A binder for this site on a putative N-acetyltransferase from Nocardiaceae faces a mixed surface, where aromatic and aliphatic side chains lie among charged groups and backbone amides. It has to cover nonpolar surface while offering partners to the polar groups that it shields from water. All structures and outcomes described here are computed predictions, and none has been measured experimentally.

The target sequence is: MSVREAGPADAHRVADLAALTFPLACPPGTQPGDIETFISNVLSAKHFETYIVDPNRTVLLDESAEAQVLGYAMLVFGTPTDSGIRSALSHEPTVEISKLYVRPTEHGGGVAARLMTSALDSARRHGCRGAWLGVNQQNVRAQKFYAKHGFEIAGTKTFVVGDRTHDDYVMQVQL

The starting design, a three-helix minibinder of 67 residues, is: GDSDDDDDEFEFLMNEAGLSDEEREEVKDAFDEFLKFYERNGGLIFDKFELFMFVIAIVKARNKRRQ

Structure prediction before any mutation:
């Protein structure tokens, strides 16, 4: 098992993993047909190819010995445009860890830890002095995982959808 | 802190979908519910825009079935 960078030929494999992980975000009353339609039409290989070919992004895959994708992570390099995030961060150049998805059968098996370790190693190779992410303030499980990898709360971030406010922490780690 | 890019993207997605005022309210409520569920069960970093696009798709599919 190893973590490697994805190329465009991997897009369909990342899409297949998204199809396995996305339903976990859906409450039990969600129509299975709606989930399937969305996966097929939106979380497509073409969708993931746009991320893979983006020079400011890196997609990392954790693979089994049988070349099955067990999880993926996405890095977004560059200075955040949000001034609140920029002012919270202490280490530049920086990278956002913007996605971290793990195959359901692999939860607790070290996939997330391997992807995070490789993401931070990739960030160091790109010359980053820090890495950051946003996490909902109520998601204590994820916050504990990030803390194990050296992330600390650096600030807060609010995003608004209509009149609904959602509160994140900005967490960062020195590399 | 609020991100102008994030807020603009949510608005862009709703505009591209052509949502009515009633559908916009339904999307906002459903997205809040999906985020709460995901936080309890989804674990790590998720793409909130992918989830938002899905909530839009659900609301539109439900309304089409009611017609």
């Amino acid at each position: 098992m190893s973590v490697r960078e994805a190329g465009p030929a991997d897009a369909h494999r990342v899409a297949d993993l998204a199809a396995l992980t996305f339903p976990l975000a859906c409450p039990p009353g969600t129509q299975p047909g709606d989930i399937e339609t969305f996966i097929s039409n939106v979380l497509s290989a073409k969708h993931f190819e746009t991320y893979i070919v983006d020079p400011n992004r890196t997609v990392l895959l954790d693979e089994s010995a049988e070349a099955q994708v067990l999880g993926y992570a996405m890095l977004v390099f560059g200075t955040p445009t949000d001034s609140g995030i920029r002012s919270a961060l202490s280490h530049e150049p920086t990278v956002e860890i913007s996605k971290l998805y793990v195959r359901p059968t692999e939860h607790g098996g070290g996939v997330a830890a391997r992807l995070m370790t490789s993401a931070l190693d990739s960030a160091r190779r790109h010359g980053c002095r820090g890495a950051w992410l946003g996490v909902n303030q109520q998601n204590v499980r994820a916050q504990k995982f990030y803390a194990k990898h050296g992330f600390e709360i650096a600030g807060t971030k609010t995003f608004v959808v209509g009149d609904r406010t959602h509160d994140d922490y900005v967490m960062q780690v020195q590399l | 802190g609020d991100s102008d890019d994030d807020d603009d993207e949510f608005e862009f997605l709703m505009n591209e979908a052509g949502l009515s005022d009633e559908e916009r309210e339904e999307v906002k409520d459903a997205f809040d519910e999906f985020l709460k569920f995901y936080e309890r069960n989804g674990g790590l970093i998720f793409d909130k825009f992918e989830l938002f696009m899905f909530v839009i798709a659900i609301v539109k599919a439900r309304n089409k079935r009611r017609q």

Each mutant carries substitutions in the binder and is compared with the running best, initially the starting design.

Tyrosine in place of Leu44 leaves the ranking about the same. From the loop between the binder's second and third helices, either side chain rests against target Leu100 and Phe145. The ring exchanges target Ala142 for Ala112 and Tyr146 without evident benefit, and leucine stays.

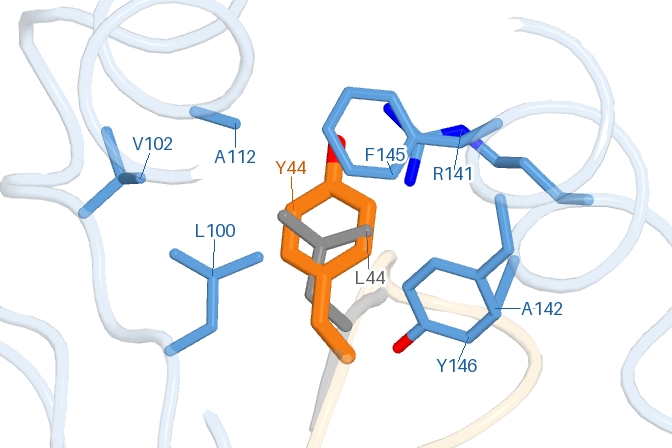
Tyrosine in place of Leu44 near target Leu100 and Phe145, with the old side chain gray, the new one orange and target residues blue. Here and below, any dashes link polar atoms that lie close in one sampled model; the description keeps to bonds found in a majority of the models.

With tyrosines in place of Glu50 and Phe52, the mutant ranks worse. In the third helix, Glu50 forms a salt bridge with target Lys99 and hydrogen bonds with target His47 and Tyr101, while Phe52 meets target Val161. The mutant cannot be placed reliably, so loss of the carboxylate's network is only a plausible cause.

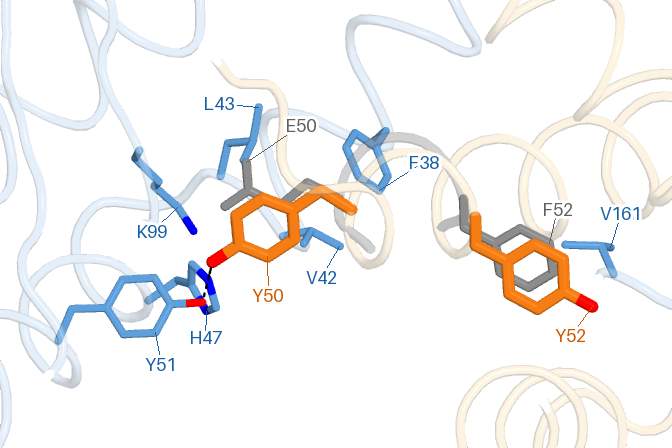
Tyrosines in place of Glu50 and Phe52, with target His47, Lys99 and Val161.

Glutamine in place of Glu39 has no appreciable effect on predicted binding. This second-helix position keeps its hydrogen bond to target Asn136 and adds contact with target Asn139. Elsewhere, however, a salt bridge to target Arg164 and a backbone hydrogen bond from binder Gly43 disappear, perhaps cancelling the gain. The running best is unchanged.

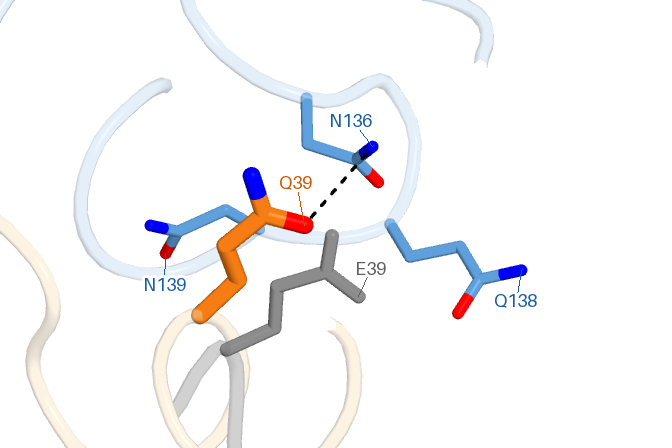
Glutamine in place of Glu39, with target Asn136, Gln138 and Asn139.

Threonine in place of Lys28 ranks about level and is not kept. The long lysine reaches from the second helix to target Val161, Gly162 and Arg164, which threonine only grazes, suggesting that this packing contributes little.

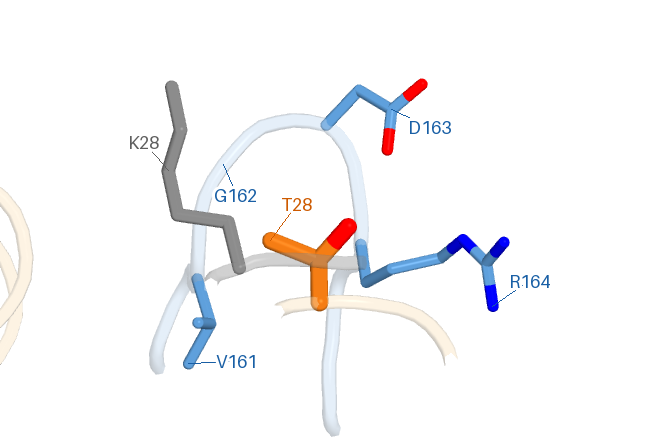
Threonine in place of Lys28, beside target Val161 through Arg164.

With asparagine in place of Asp32 and tyrosines in place of Leu35 and Leu44, the modelled interface improves. In the second helix, Asn32 trades a salt bridge with target Arg164 for hydrogen bonds to the target's Val161 backbone and His166. Tyr35 retains leucine's contact with that histidine and adds target Phe159, as suits a larger aromatic side chain. Tyr44 gives up leucine's nonpolar contacts and hydrogen-bonds to target Asn139. All three enter the running best, and none can be credited separately, although Tyr44 alone was neutral.

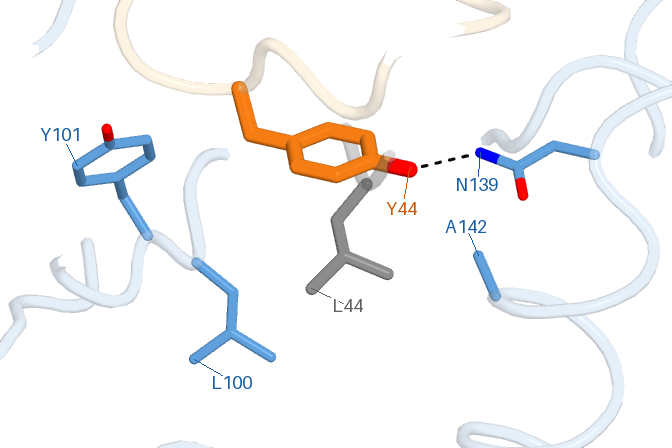
Tyrosine in place of Leu44 near target Leu100 and Asn139, with the old binder laid onto the new pose.

Leucine in place of Met53 makes little difference to the ranking. Contact between this third-helix position and target Phe38 dwindles, but binder Phe46 now meets that ring, possibly compensating. Methionine is retained.

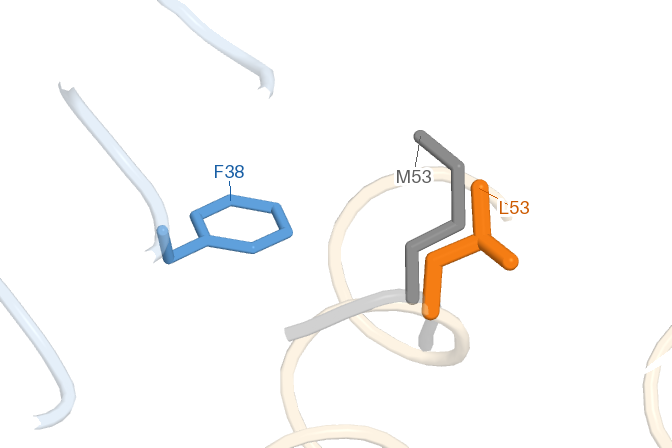
Leucine in place of Met53, beside target Phe38.

A mutant with tyrosine in place of Phe37, alanine in place of Tyr38 and valine in place of Phe46 is about as likely to bind, by the model. Late in the second helix, Tyr37 covers target Ala25 through Pro28 as phenylalanine does. Ala38 loses target Phe22, and Val46, in the loop, loses target Phe22 and Leu43. Those two rings appear dispensable in this combination, which is not adopted.

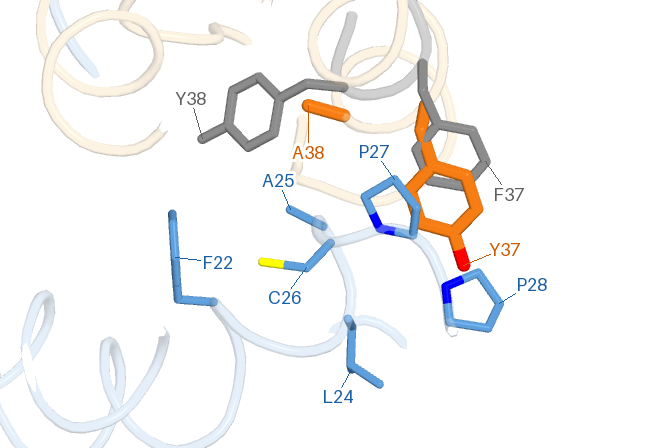
Tyrosine in place of Phe37 and alanine in place of Tyr38, with target Phe22 and Leu24 through Pro28.

Introducing methionine in place of Phe31, isoleucine in place of Asp47 and lysine in place of Ala61 is predicted to impair binding. Phe31, in the second helix, lies against target Phe159 and Val161, whereas Asp47 and Ala61 only brush target Lys99 and Asp34, respectively. Lost aromatic packing may matter, but there is no dependable model of the mutant complex and the three effects cannot be separated.

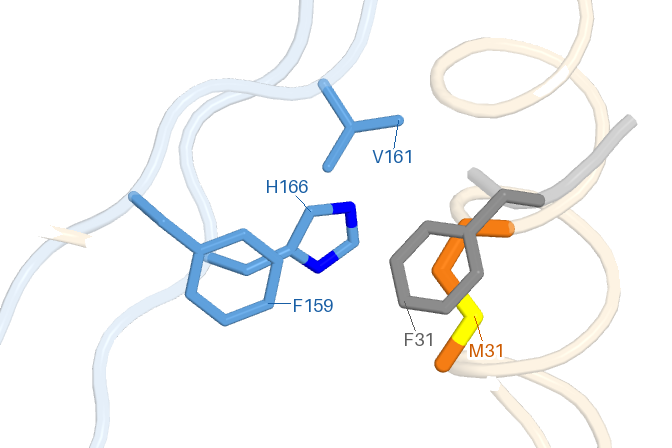
Methionine in place of Phe31, with target Phe159, Val161 and His166.

Serine in place of Asp5, alanine in place of Tyr38 and phenylalanine in place of Tyr44 together leave predicted binding essentially unchanged. Position 5, in the first helix, is peripheral either way. Ala38 again loses target Phe22, and Phe44 lacks the hydrogen bond to target Asn139. Neither contact seems essential in this background, and the running best stands.

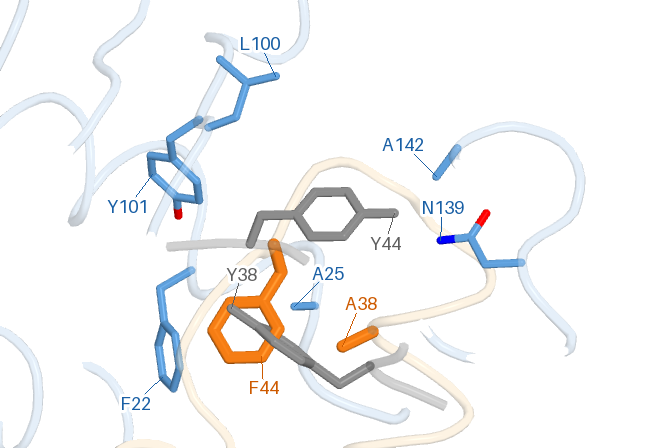
Phenylalanine in place of Tyr44 and alanine in place of Tyr38, with target Phe22, Ala25, Tyr101 and Asn139.

Tyrosine in place of Phe46, paired with leucine in place of Lys48, ranks worse. Beforehand, Phe46 contacts target Phe22 and Leu43, and Lys48, opening the third helix, lies on target Phe159 near the like charge of target Lys157. The mutant's placement is uncertain, and the contacts do not explain the decline.

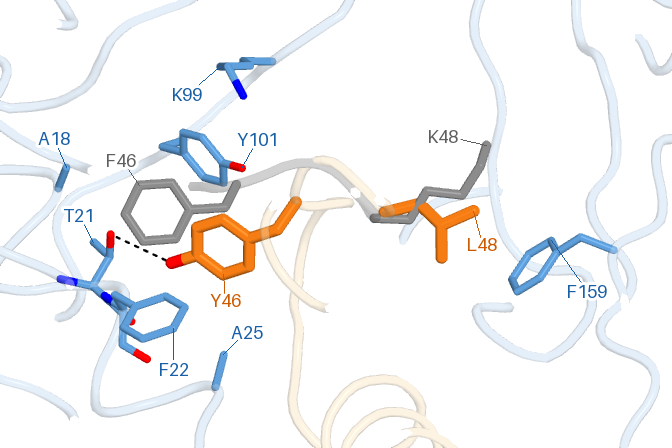
Tyrosine in place of Phe46 and leucine in place of Lys48, with target Phe22, Tyr101 and Phe159.

Aspartate in place of Lys36, together with tyrosine in place of Phe37, is predicted to improve binding. Lys36 holds a positive charge on the second helix near target Arg164, and aspartate turns that repulsion into a salt bridge. Tyr37 preserves the contacts with target Ala25 through Pro28, while the backbones of binder Gly42 and Gly43 gain hydrogen bonds to target Arg141 and Asn139. Charge reversal is the likelier cause, though it is not isolated. Both substitutions are carried forward.

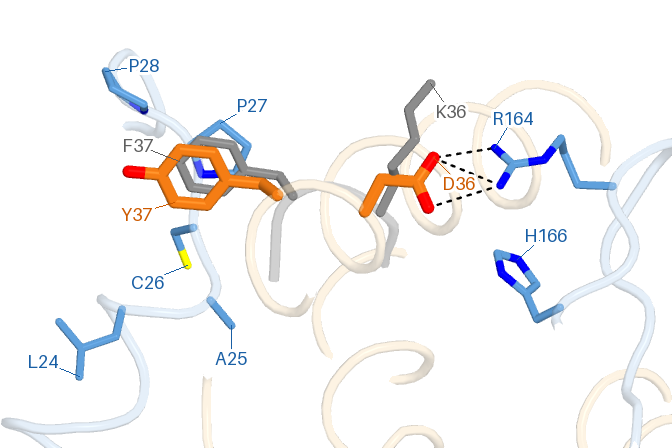
Aspartate in place of Lys36 and tyrosine in place of Phe37, with target Arg164 and Leu24 through Pro28.

With glutamate in place of Lys48, valine in place of Phe54 and lysine in place of Arg65, the modelled interface deteriorates sharply. All lie in the third helix. Phe54 nestles among target Phe22, Cys26, Thr30, Ile35 and Phe38, whereas valine reaches only target Phe38 and Val42. Lys65 drops arginine's salt bridge with target Asp34. These losses presumably outweigh a new salt bridge from Glu48 to target Lys157.

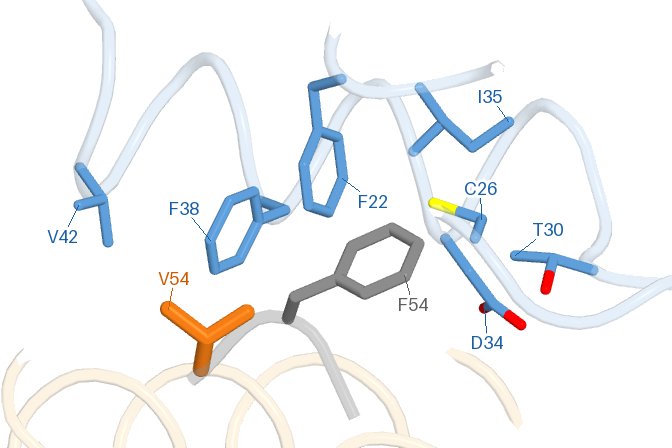
Valine in place of Phe54, among target Phe22, Cys26, Ile35, Phe38 and Val42.

Phenylalanine in place of Tyr44 makes the design less likely to bind, by the model. In the present running best, Tyr44 sits against target Leu100, Val102, Ala112 and Phe145 and hydrogen-bonds to target Arg141. Phenylalanine loses these contacts, and neighbouring binder Ile45 loses target Ile97 and Ser98. The hydroxyl seems to secure this arrangement of the loop. Its removal was tolerated in an earlier combination, perhaps because the ring was not then so seated.

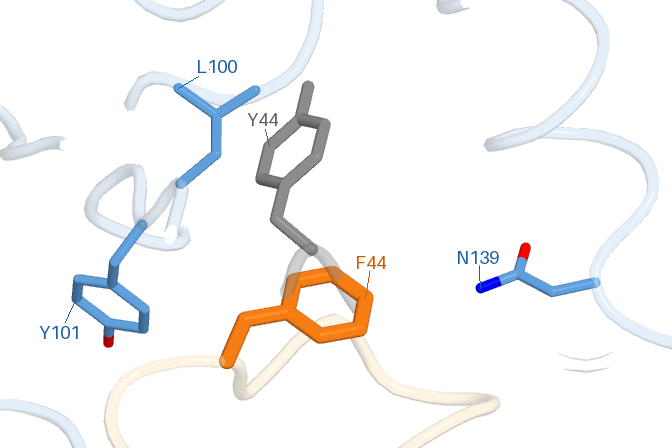
Phenylalanine in place of Tyr44 near target Leu100, Tyr101 and Asn139, with the old binder laid onto the new pose.

The mutant with isoleucine in place of Phe10, glutamine in place of Tyr44 and tryptophan in place of Glu50 ranks far worse. Ile10, in the first helix, loses target Phe159 and Val161, and Gln44 abandons the tyrosine's pocket. Trp50 touches target Leu43 and His47 but lacks glutamate's hydrogen bond and its salt bridge to target Lys99. Any of these losses could contribute.

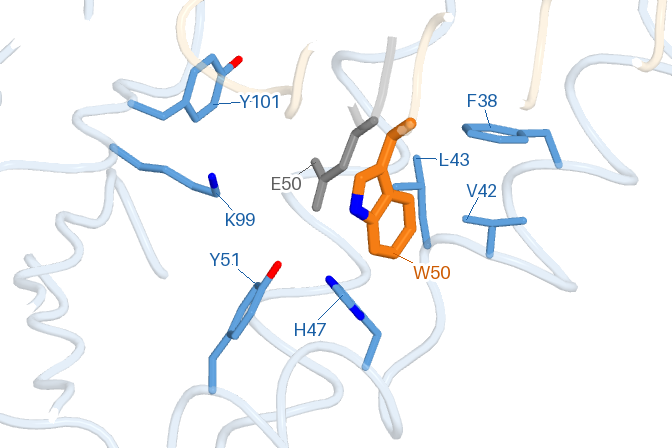
Tryptophan in place of Glu50, with target Leu43, His47 and Lys99.

Glutamine in place of Glu39, tried on the current running best, ranks better and is kept. The amide maintains contact with target Asn136 and a hydrogen bond to target Asn139, and additionally reaches target Gln138. Binder Tyr35 also gains contact with target Asn136. Because the same substitution was neutral in the starting design, its benefit probably depends on neighbours acquired since, such as binder Tyr35 or the negatively charged Asp36.

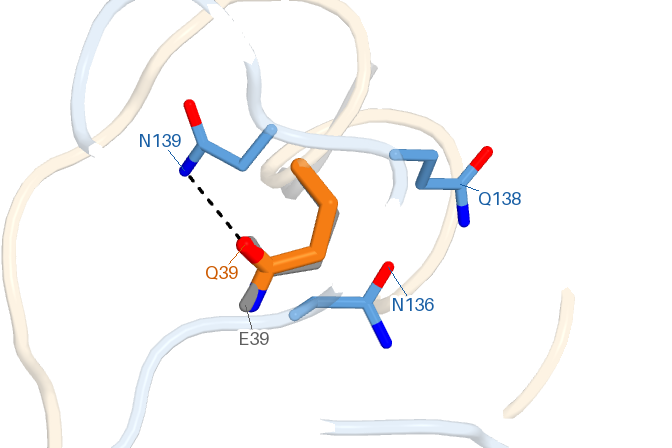
Glutamine in place of Glu39, beside target Asn136, Gln138 and Asn139.

Leucines in place of Phe10 and Phe54 are predicted to impair binding. Leu10 loses target Phe159 and scarcely reaches target Val161. Leu54 keeps target Phe22 and Phe38 but exchanges target Cys26 and Ile35 for Ile39. Hydrophobicity alone apparently cannot replace a broad ring at one or both positions.

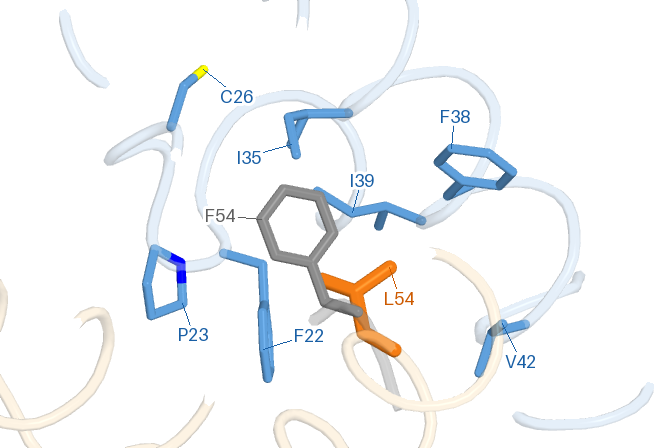
Leucine in place of Phe54, among target Phe22, Cys26, Ile35, Phe38 and Ile39.

The best design overall carries Asn32, Tyr35, Asp36, Tyr37, Gln39 and Tyr44. It ranks far better than the starting design, and its interface is predicted with confidence.

Its sequence is: GDSDDDDDEFEFLMNEAGLSDEEREEVKDAFNEFYDYYQRNGGYIFDKFELFMFVIAIVKARNKRRQ

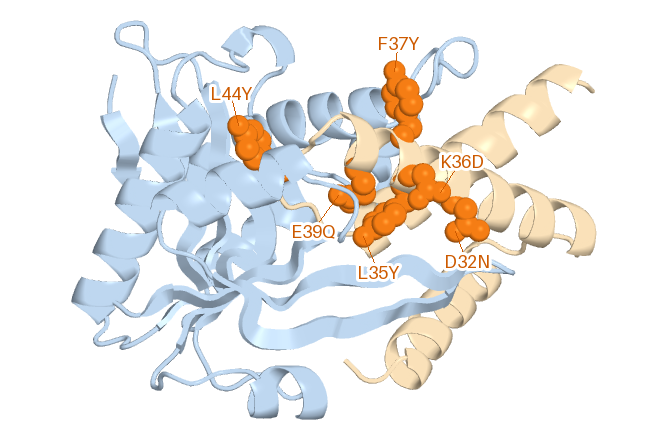
The whole final complex, with the target pale blue, the binder pale orange and side chains that differ from the start as orange spheres.

For this target, the predictions favor aromatic anchors surrounded by matched polar groups. Binder Phe54 occupies the patch around target Phe22 and Phe38, while binder Phe10, Phe31 and Tyr35 gather around target Phe159. In the binder's loop, Ile45 lies along target Ile97 through Leu100, and position 44 is best served by tyrosine, hydroxyl included. Favored polar partners are acids at binder positions 36 and 50, facing target Arg164 and Lys99, and neutral amides at binder positions 32 and 39, the latter only in the improved background. Binder positions 28, 38 and 53 appear more tolerant. The predictions disfavor shrinking the anchoring rings or putting an aromatic residue in place of Glu50, although both cautions rest largely on mutants with several substitutions.